# Minibinder replacements against a Priestia DUF1433 protein

The target is a DUF1433 domain-containing protein from Priestia, and the sequence used may be just one domain of it.

Target sequence: MSDQELAEQHGKKMKPAIKKLLKEQDINHFITSIHFEDDIYINPMGHIIVDGYVNNDPKYSFSADLLMTSKEVGSLSTSPELSEKFIDKDEEARLLKEAEEEDKQNSGK

Starting design, an 83-residue minibinder: DSKYLINNALNTMRHLNRIKKSGKKDEATEKEEKRLERKLMTLLKEMKKKKVPIPKKEKALMKKLMKGIDNEALKEAIKAVLA

A model of the two together, with the target as the first chain:
């Protein structure tokens, strides 16, 4: 079995783990469907790459980086558009307000 | 590319903060925390190597979120990209 065939087999096995990580990040329940691209490939570093997108919209894309020797997802990254959907907006507003108050104390504006 | 790196780093920092707030210490949570720390370190090293400019809003968020991260090596890497 070729390295590419082994990578495809491993990438397919790892789809449930990728879904689990996406759902763990999805604190706002934005994701309604997950699509995996058919093209599973090996990057120049020798890592298996599984790409996909959510909600039938390729703008909401993700990329999982896997090692052949590991039963874990090494890294899961998301497009800026998808990453934005994972933000707790109330927490972000609070953090930015706190940062603004700190700037006022330092600048005397 | 820069936006990709910044947004993924911020989301990773948010996730690490959620883990800390949860107070969970079980094996599954510790394993996930270690995975996230490795991901964040990789992102920060790439951001430093490429000298990614970080807008004022995102810098402020990173400074606030850094306070919830206990790993000293990660804190130093965050400071390096904010410098």
């Amino acid at each position: 079995m070729s390295d590419q065939e082994l990578a495809e087999q491993h990438g397919k096995k790892m789809k449930p783990a990728i879904k689990k990580l996406l759902k763990e990040q999805d604190i706002n329940h934005f994701i309604t469907s997950i699509h995996f691209e058919d093209d599973i490939y090996i990057n120049p570093m020798g890592h298996i790459i599984v790409d996909g997108y959510v909600n039938n919209d390729p703008k909401y894309s993700f990329s999982a980086d896997l090692l052949m020797t590991s039963k874990e997802v090494g890294s899961l990254s998301t497009s800026p558009e998808l990453s934005e959907k994972f933000i707790d907006k109330d927490e972000e507003a609070r953090l930015l307000k706190e940062a603004e108050e700190e700037d006022k104390q330092n600048s005397g504006k | 590319d820069s936006k990709y790196l910044i947004n993924n780093a911020l989301n990773t920092m948010r996730h690490l903060n959620r883990i800390k707030k949860s107070g969970k210490k079980d094996e599954a949570t510790e394993k996930e925390e270690k995975r996230l720390e490795r991901k964040l370190m990789t992102l920060l090293k790439e951001m430093k190597k490429k000298k990614v400019p970080i807008p004022k809003k995102e810098k402020a968020l990173m400074k606030k979120l850094m306070k919830g991260i206990d790993n000293e090596a990660l804190k130093e890497a965050i400071k390096a990209v904010l410098a």

The target's site included a helix bearing L21, E24 and Q25, a strand from S75 to T78, the stretch from P80 to I87, and an acidic helical segment from E91 to D103. Binder helices 1 and 2 met the earlier parts, while helix 3 lay along the acidic segment.

All structures were modeled, and every effect on binding is an estimate that no experiment has tested. Each mutant carried paired binder replacements and was compared with the working design, the best one up to that point.

## N11→I and E32→Y

In helix 1, N11 hydrogen-bonded to the backbone of the target's S83. In helix 2, E32 sat near the like-charged target residue E24. The mutant underperformed badly in silico, and no reliable binding pose emerged. Isoleucine cannot make the side-chain hydrogen bond, which may have mattered, but the tyrosine could also have been responsible.

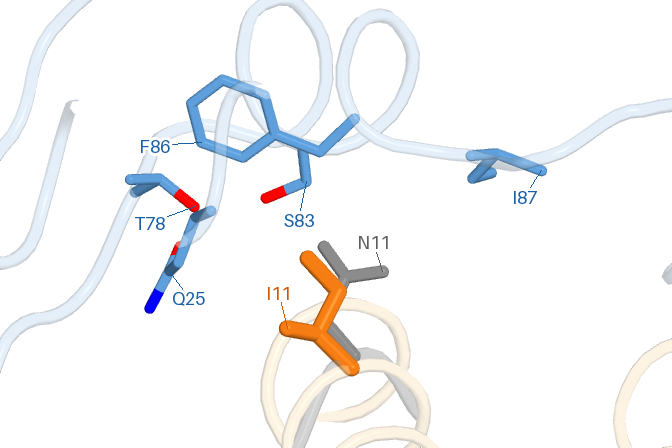
N11→I near target Q25, T78 and S83, with the old side chain gray, the new one orange and target residues blue. Only one of the repeated predictions is pictured each time, with dashes for its possible hydrogen bonds; the text follows the consensus of the predictions, so the two can differ.

## K21→Y and K64→L

Both lysines formed salt bridges, K21 of helix 1 with the target's E91 and K64 of helix 3 with E98 and E102. The predicted effect was strongly negative. Y21 found no lasting partner, and L64 kept only packing against L95 and E98. Removing both charges from an acidic surface probably contributed.

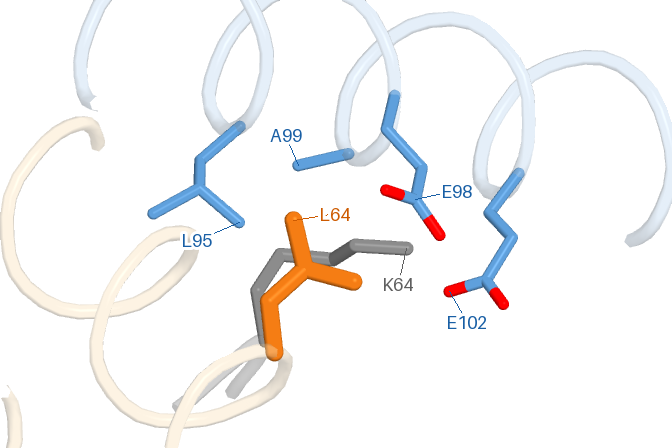
K64→L beside target L95, E98, A99 and E102.

## R18→E and A60→S

R18 of helix 1 rested against the target's I27, and A60 of helix 3 grazed A99. This mutant ranked far worse. S60 made only marginal contacts, while E18 lost I27 and brought its negative charge near the target's E91, a likely source of repulsion.

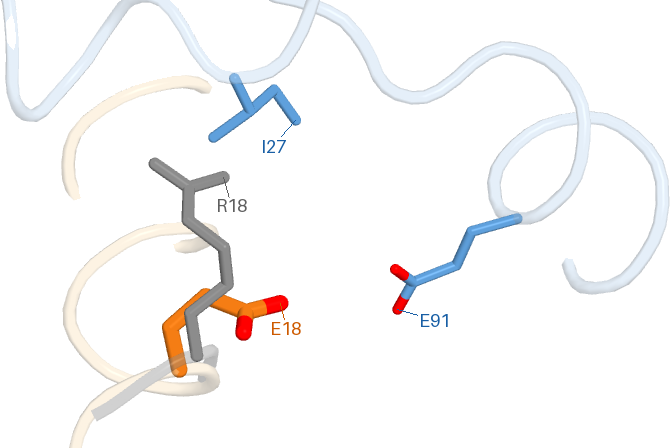
R18→E with target I27 and E91.

## Y4→W and A60→L

Y4 of helix 1 hydrogen-bonded to the target's S77 and lay against S77 and S79, while A60 scarcely reached A99. The mutant outperformed the starting design in silico and became the working design. W4 gave up the hydrogen bond but covered S77 through P80, and L60 reached E100 and D103. Both larger side chains plausibly buried more surface, though their shares could not be separated.

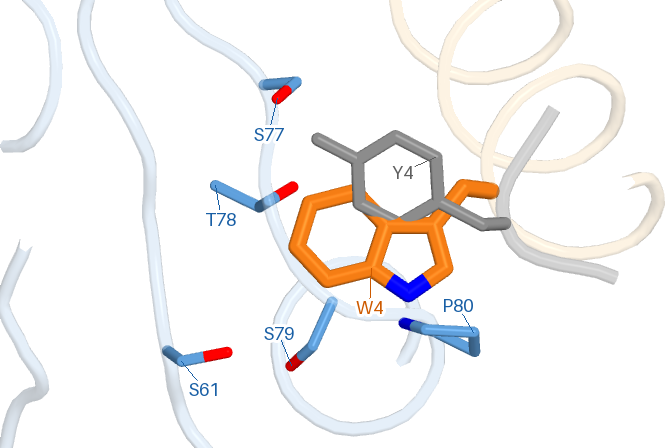
Y4→W over target S77, T78, S79 and P80.

## N11→Q and K64→A

N11 bonded to the target's S83 backbone, and K64 bridged E98 and E102 while touching A99. The pair was computed to be unfavorable. Q11 touched S83 without the hydrogen bond, and A64 reached only L95. The binder's N7 gained bonds to T78 and S83, apparently too little to offset the lost polar contacts.

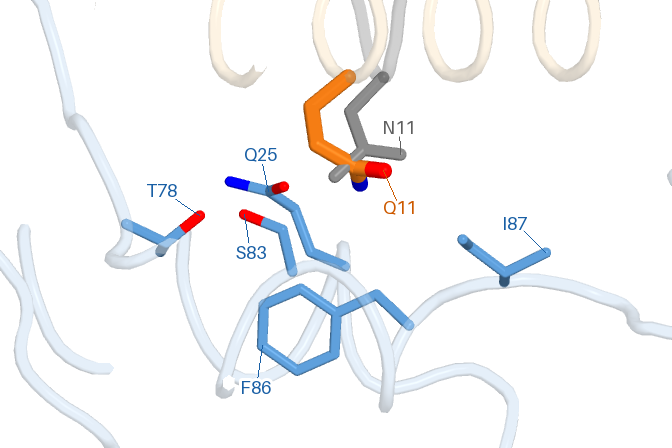
N11→Q among target Q25, T78 and S83.

## H15→Q and K64→Q

H15 of helix 1 leaned on the target's E24, and K64 paired with E98 and E102. The ranking was essentially unchanged, so neither replacement was kept. Q15 shifted to Q25, and Q64 touched L95 and A99 and hydrogen-bonded to E102, perhaps standing in for the salt bridges. The binder's N11 also traded its S83 bond for one to Q25, so that bond seemed replaceable.

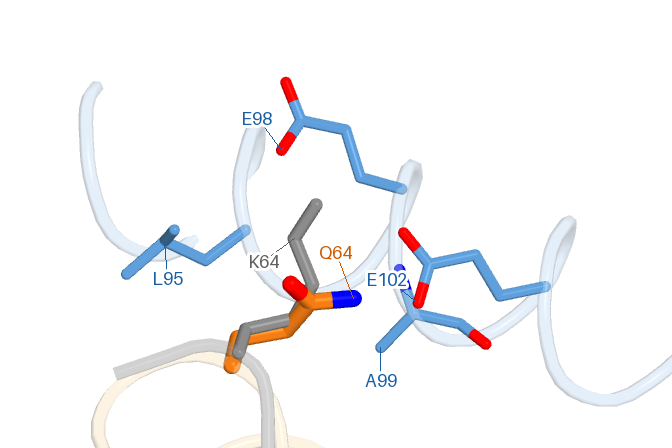
K64→Q facing target L95, A99 and E102.

## N11→K and R14→K

N11 held the target's S83 backbone, while R14, a turn along helix 1, touched I87 and formed a salt bridge with E92. The mutant was far inferior by the score. K14 kept the bridge but exchanged I87 for L95, and K11 bonded to Q25 and T78 instead. The binder's R18 and K21 lost their contacts with I27 and E91, suggesting that helix 1 sat differently.

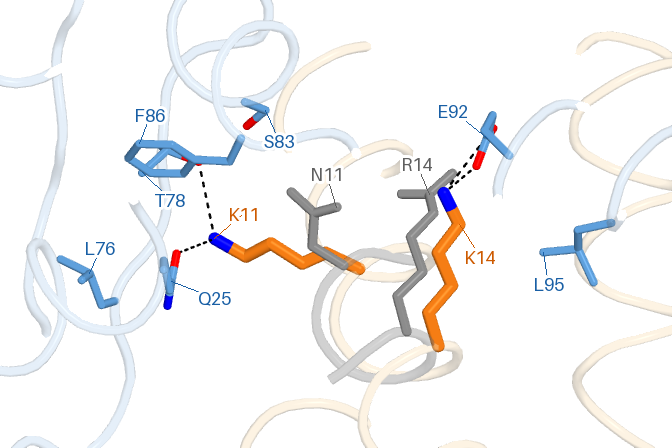
N11→K and R14→K with target Q25, T78, S83, E92 and L95.

## N11→I and L61→E

N11 had its bond to the target's S83, and L61 of helix 3 nestled against E92 and L96. The predicted effect was severely negative, with no dependable model of the complex. Both mutants carrying I11 had now ended this way, casting suspicion on it, although a glutamate beside the target's E92 could have been damaging too.

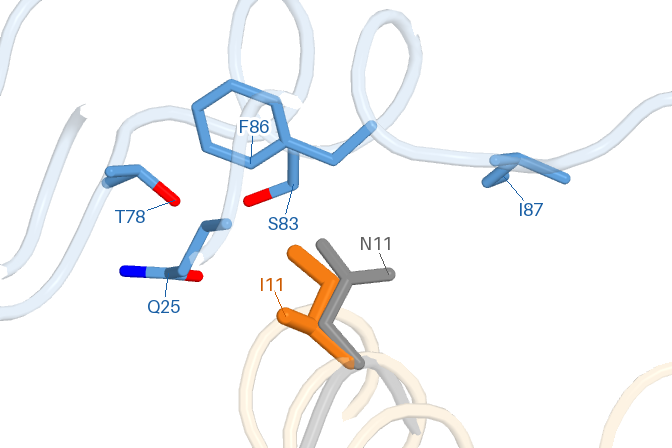
N11→I, with the mutant laid onto the earlier design's pose, near target T78, S83 and F86.

## K64→Y and L65→A

K64 bridged the target's E98 and E102, and its neighbor L65 brushed L95. The mutant underperformed by a wide margin in silico. Y64 lay against L95, E98 and A99 and hydrogen-bonded to E98, but lost E102, while A65 had no stable contact. Losing E102 or the leucine's bulk may have outweighed the new packing.

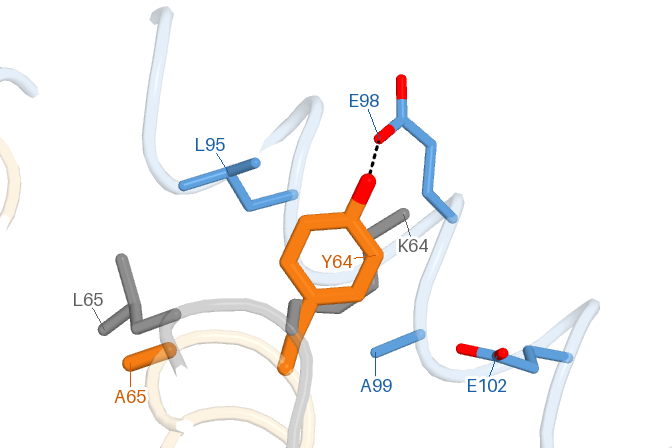
K64→Y and L65→A opposite target L95, E98, A99 and E102.

## R18→Y and E32→V

R18 touched the target's I27, and E32 lay close to E24. The mutant ranked worse. Y18 retained I27, V32 skimmed E24, and the binder's R35 gained a salt bridge to E24. These contacts did not explain the decline, though a positive charge at position 18 may suit this acidic target.

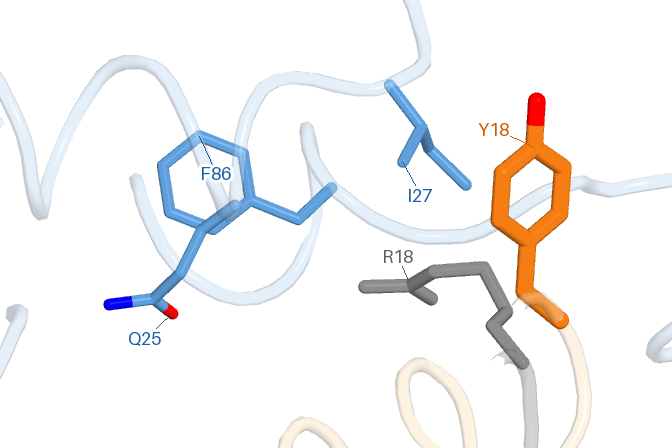
R18→Y beside target Q25, I27 and F86.

## L60→K and K64→A

L60 lay against the target's E100 and D103, and K64 paired with E98 and E102. Together the replacements were computed to be unfavorable. K60 formed a salt bridge with E100 but lost D103, and A64 touched only L95. A charge one turn earlier apparently could not make up for what the two original side chains supplied.

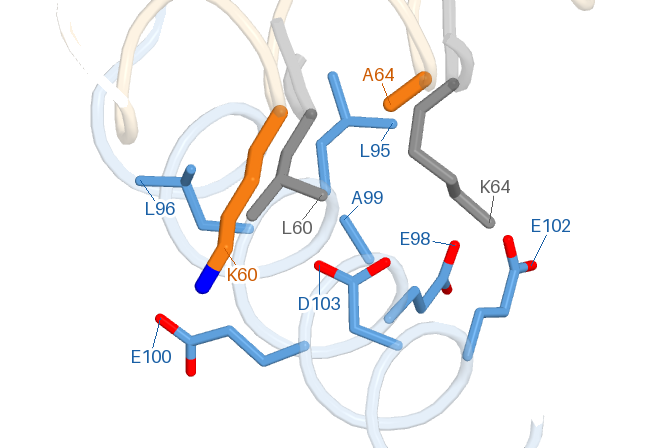
L60→K and K64→A along target L95, E98, E100, E102 and D103.

## N8→L and L60→K

N8 of helix 1 touched the target's S77 and hydrogen-bonded to T78, including its backbone. L60 contacted E100 and D103. The mutant ranked much worse. K60 again bridged to E100, but L8 kept only S77, and the binder's W4 lost its contact there. Without the T78 bonds, helix 1 may have been less well anchored to the strand.

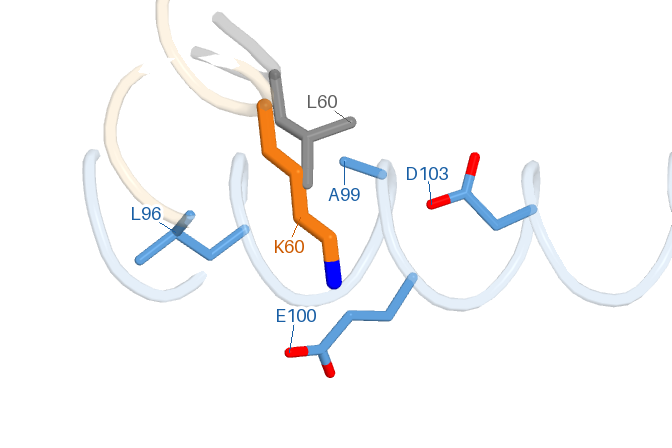
L60→K near target A99, E100 and D103.

## W4→T and L60→N

W4 covered the target's S77 through P80, and L60 met E100 and D103. The predicted effect was large and negative. T4 only grazed T78 and P80, and N60 touched just A99. Smaller polar side chains presumably forfeited the surface that the bulky pair had buried.

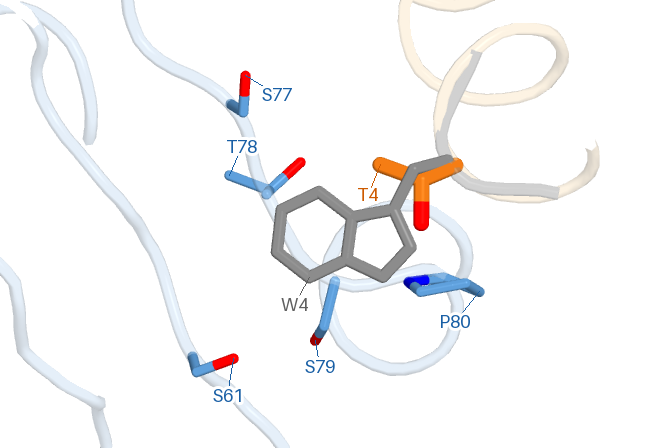
W4→T above target S77, T78, S79 and P80.

## N8→Q and R35→M

N8 bonded to the target's T78 and touched S77, while R35 of helix 2 rested on L21. The mutant was inferior by the score. M35 added contacts with V73, G74 and S75, but Q8 kept only the T78 backbone bond, and the binder's W4 lost S77 and T78. The longer amide may have pushed helix 1 away from the strand.

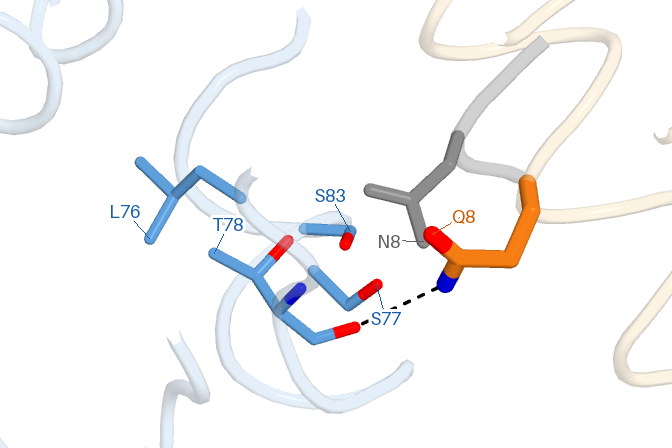
N8→Q next to target S77, T78 and S83.

## R18→M and L65→I

R18 met the target's I27, and L65 lightly touched L95. This mutant underperformed in silico. M18 kept I27 and I65 settled against L95, but the binder's N11 switched from S83 to Q25 and L60 lost E100. Those shifts had also occurred in a neutral mutant, so the lost arginine charge was a more plausible, though unproven, cause.

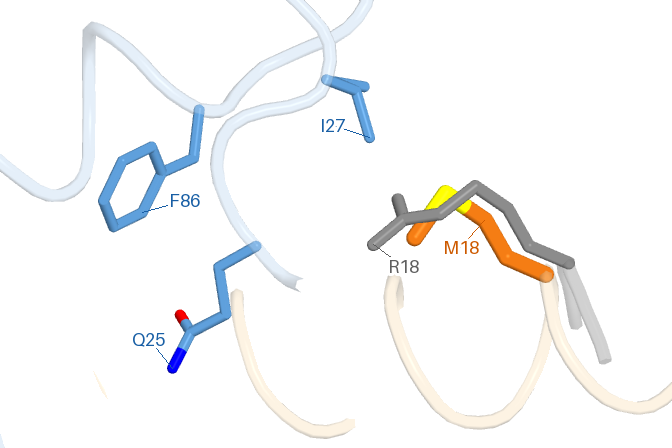
R18→M with target Q25, I27 and F86.

## R14→G and K64→Q

R14 touched the target's I87 and bridged to E92, and K64 bridged to E98 and E102. The predicted effect was about neutral, and the working design stayed. G14 made no persistent contact, while Q64 again hydrogen-bonded to E102. The binder's N7 and N11 gained bonds to P80 and S83, possibly compensating. R14 thus looked less important than its contacts implied.

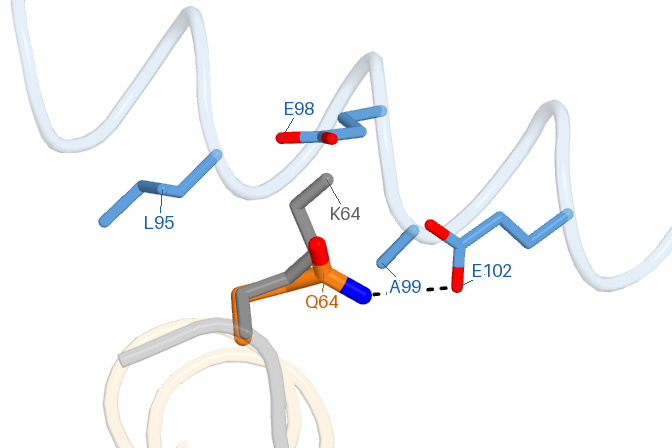
K64→Q alongside target L95, E98, A99 and E102.

## K21→W and E32→W

K21 formed a salt bridge with the target's E91, though it also lay near the positive R94, and E32 sat by E24. The pair was computed to be highly unfavorable. W21 had no consistent partner, and W32 hardly reached E24. As with tyrosine at position 21, a salt bridge was given up for a ring that gained nothing, which probably contributed.

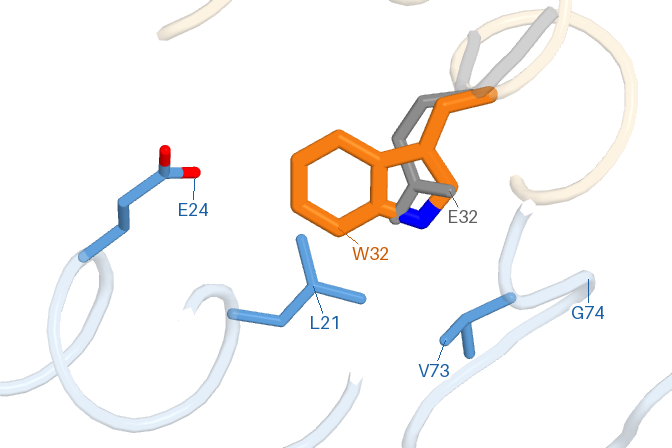
E32→W, with the old binder laid onto the new pose, near target L21, E24 and V73.

## N7→A and H15→Q

In helix 1, N7 lay against the target's P80 and H15 against E24. The mutant was far superior by the score and became the working design. A7 kept P80, Q15 moved to Q25, and the binder's N11 and L60 gained packing against S83 and A99. Alanine favors helices and may fit the proline ring more snugly. H15→Q had been neutral alongside K64→Q, which hinted at A7 as the main contributor, but neither was tested alone.

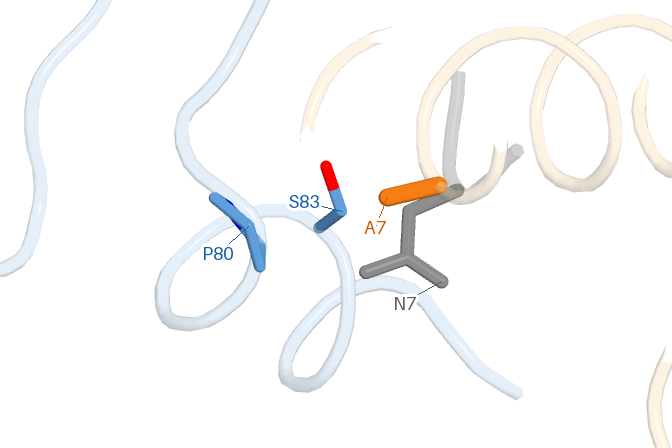
N7→A against target P80 and S83.

## The final design

The best design overall carried Y4→W, N7→A, H15→Q and A60→L. It ranked far better than the start, and its interface was predicted with confidence.

Final sequence: DSKWLIANALNTMRQLNRIKKSGKKDEATEKEEKRLERKLMTLLKEMKKKKVPIPKKEKLLMKKLMKGIDNEALKEAIKAVLA

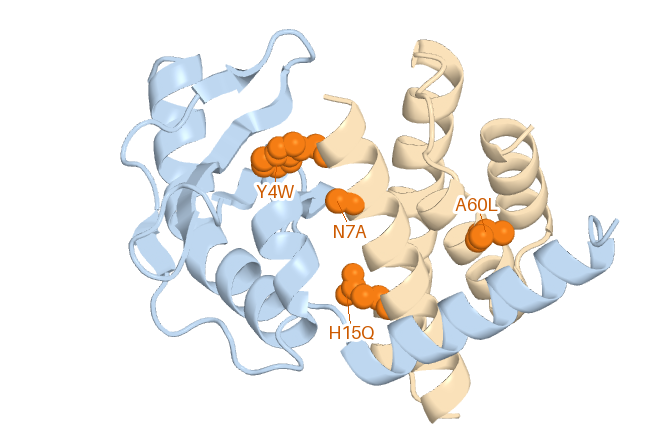
The final complex, with the target pale blue, the binder pale orange and side chains that differ from the start as orange spheres.

## What the target wants from a binder

Because replacements came in pairs, the preferences at single positions are inferences. On binder helix 1, the predictions favored a broad aromatic at position 4 over the target's S77 through P80, a small residue at 7 against P80, and glutamine at 15 by Q25. They also favored asparagines at 8 and 11, bonded to the backbones of T78 and S83. Every mutant with a longer or hydrophobic residue at either position ranked worse.

Toward the acidic segment, the models favored keeping binder R18 and K21, along with leucines at 60 and 61. Binder position 64 appeared to need a long polar side chain that reached the target's E102, either lysine or glutamine. R14 seemed more dispensable.

The predictions argued against acidic residues near the target's E91 and E92, aromatics at binder position 21, and shrinking position 4 or making position 60 polar. No mutant that removed the like-charge pairing of binder E32 with target E24 ranked better, so an apparent flaw was not necessarily a route to higher predicted affinity.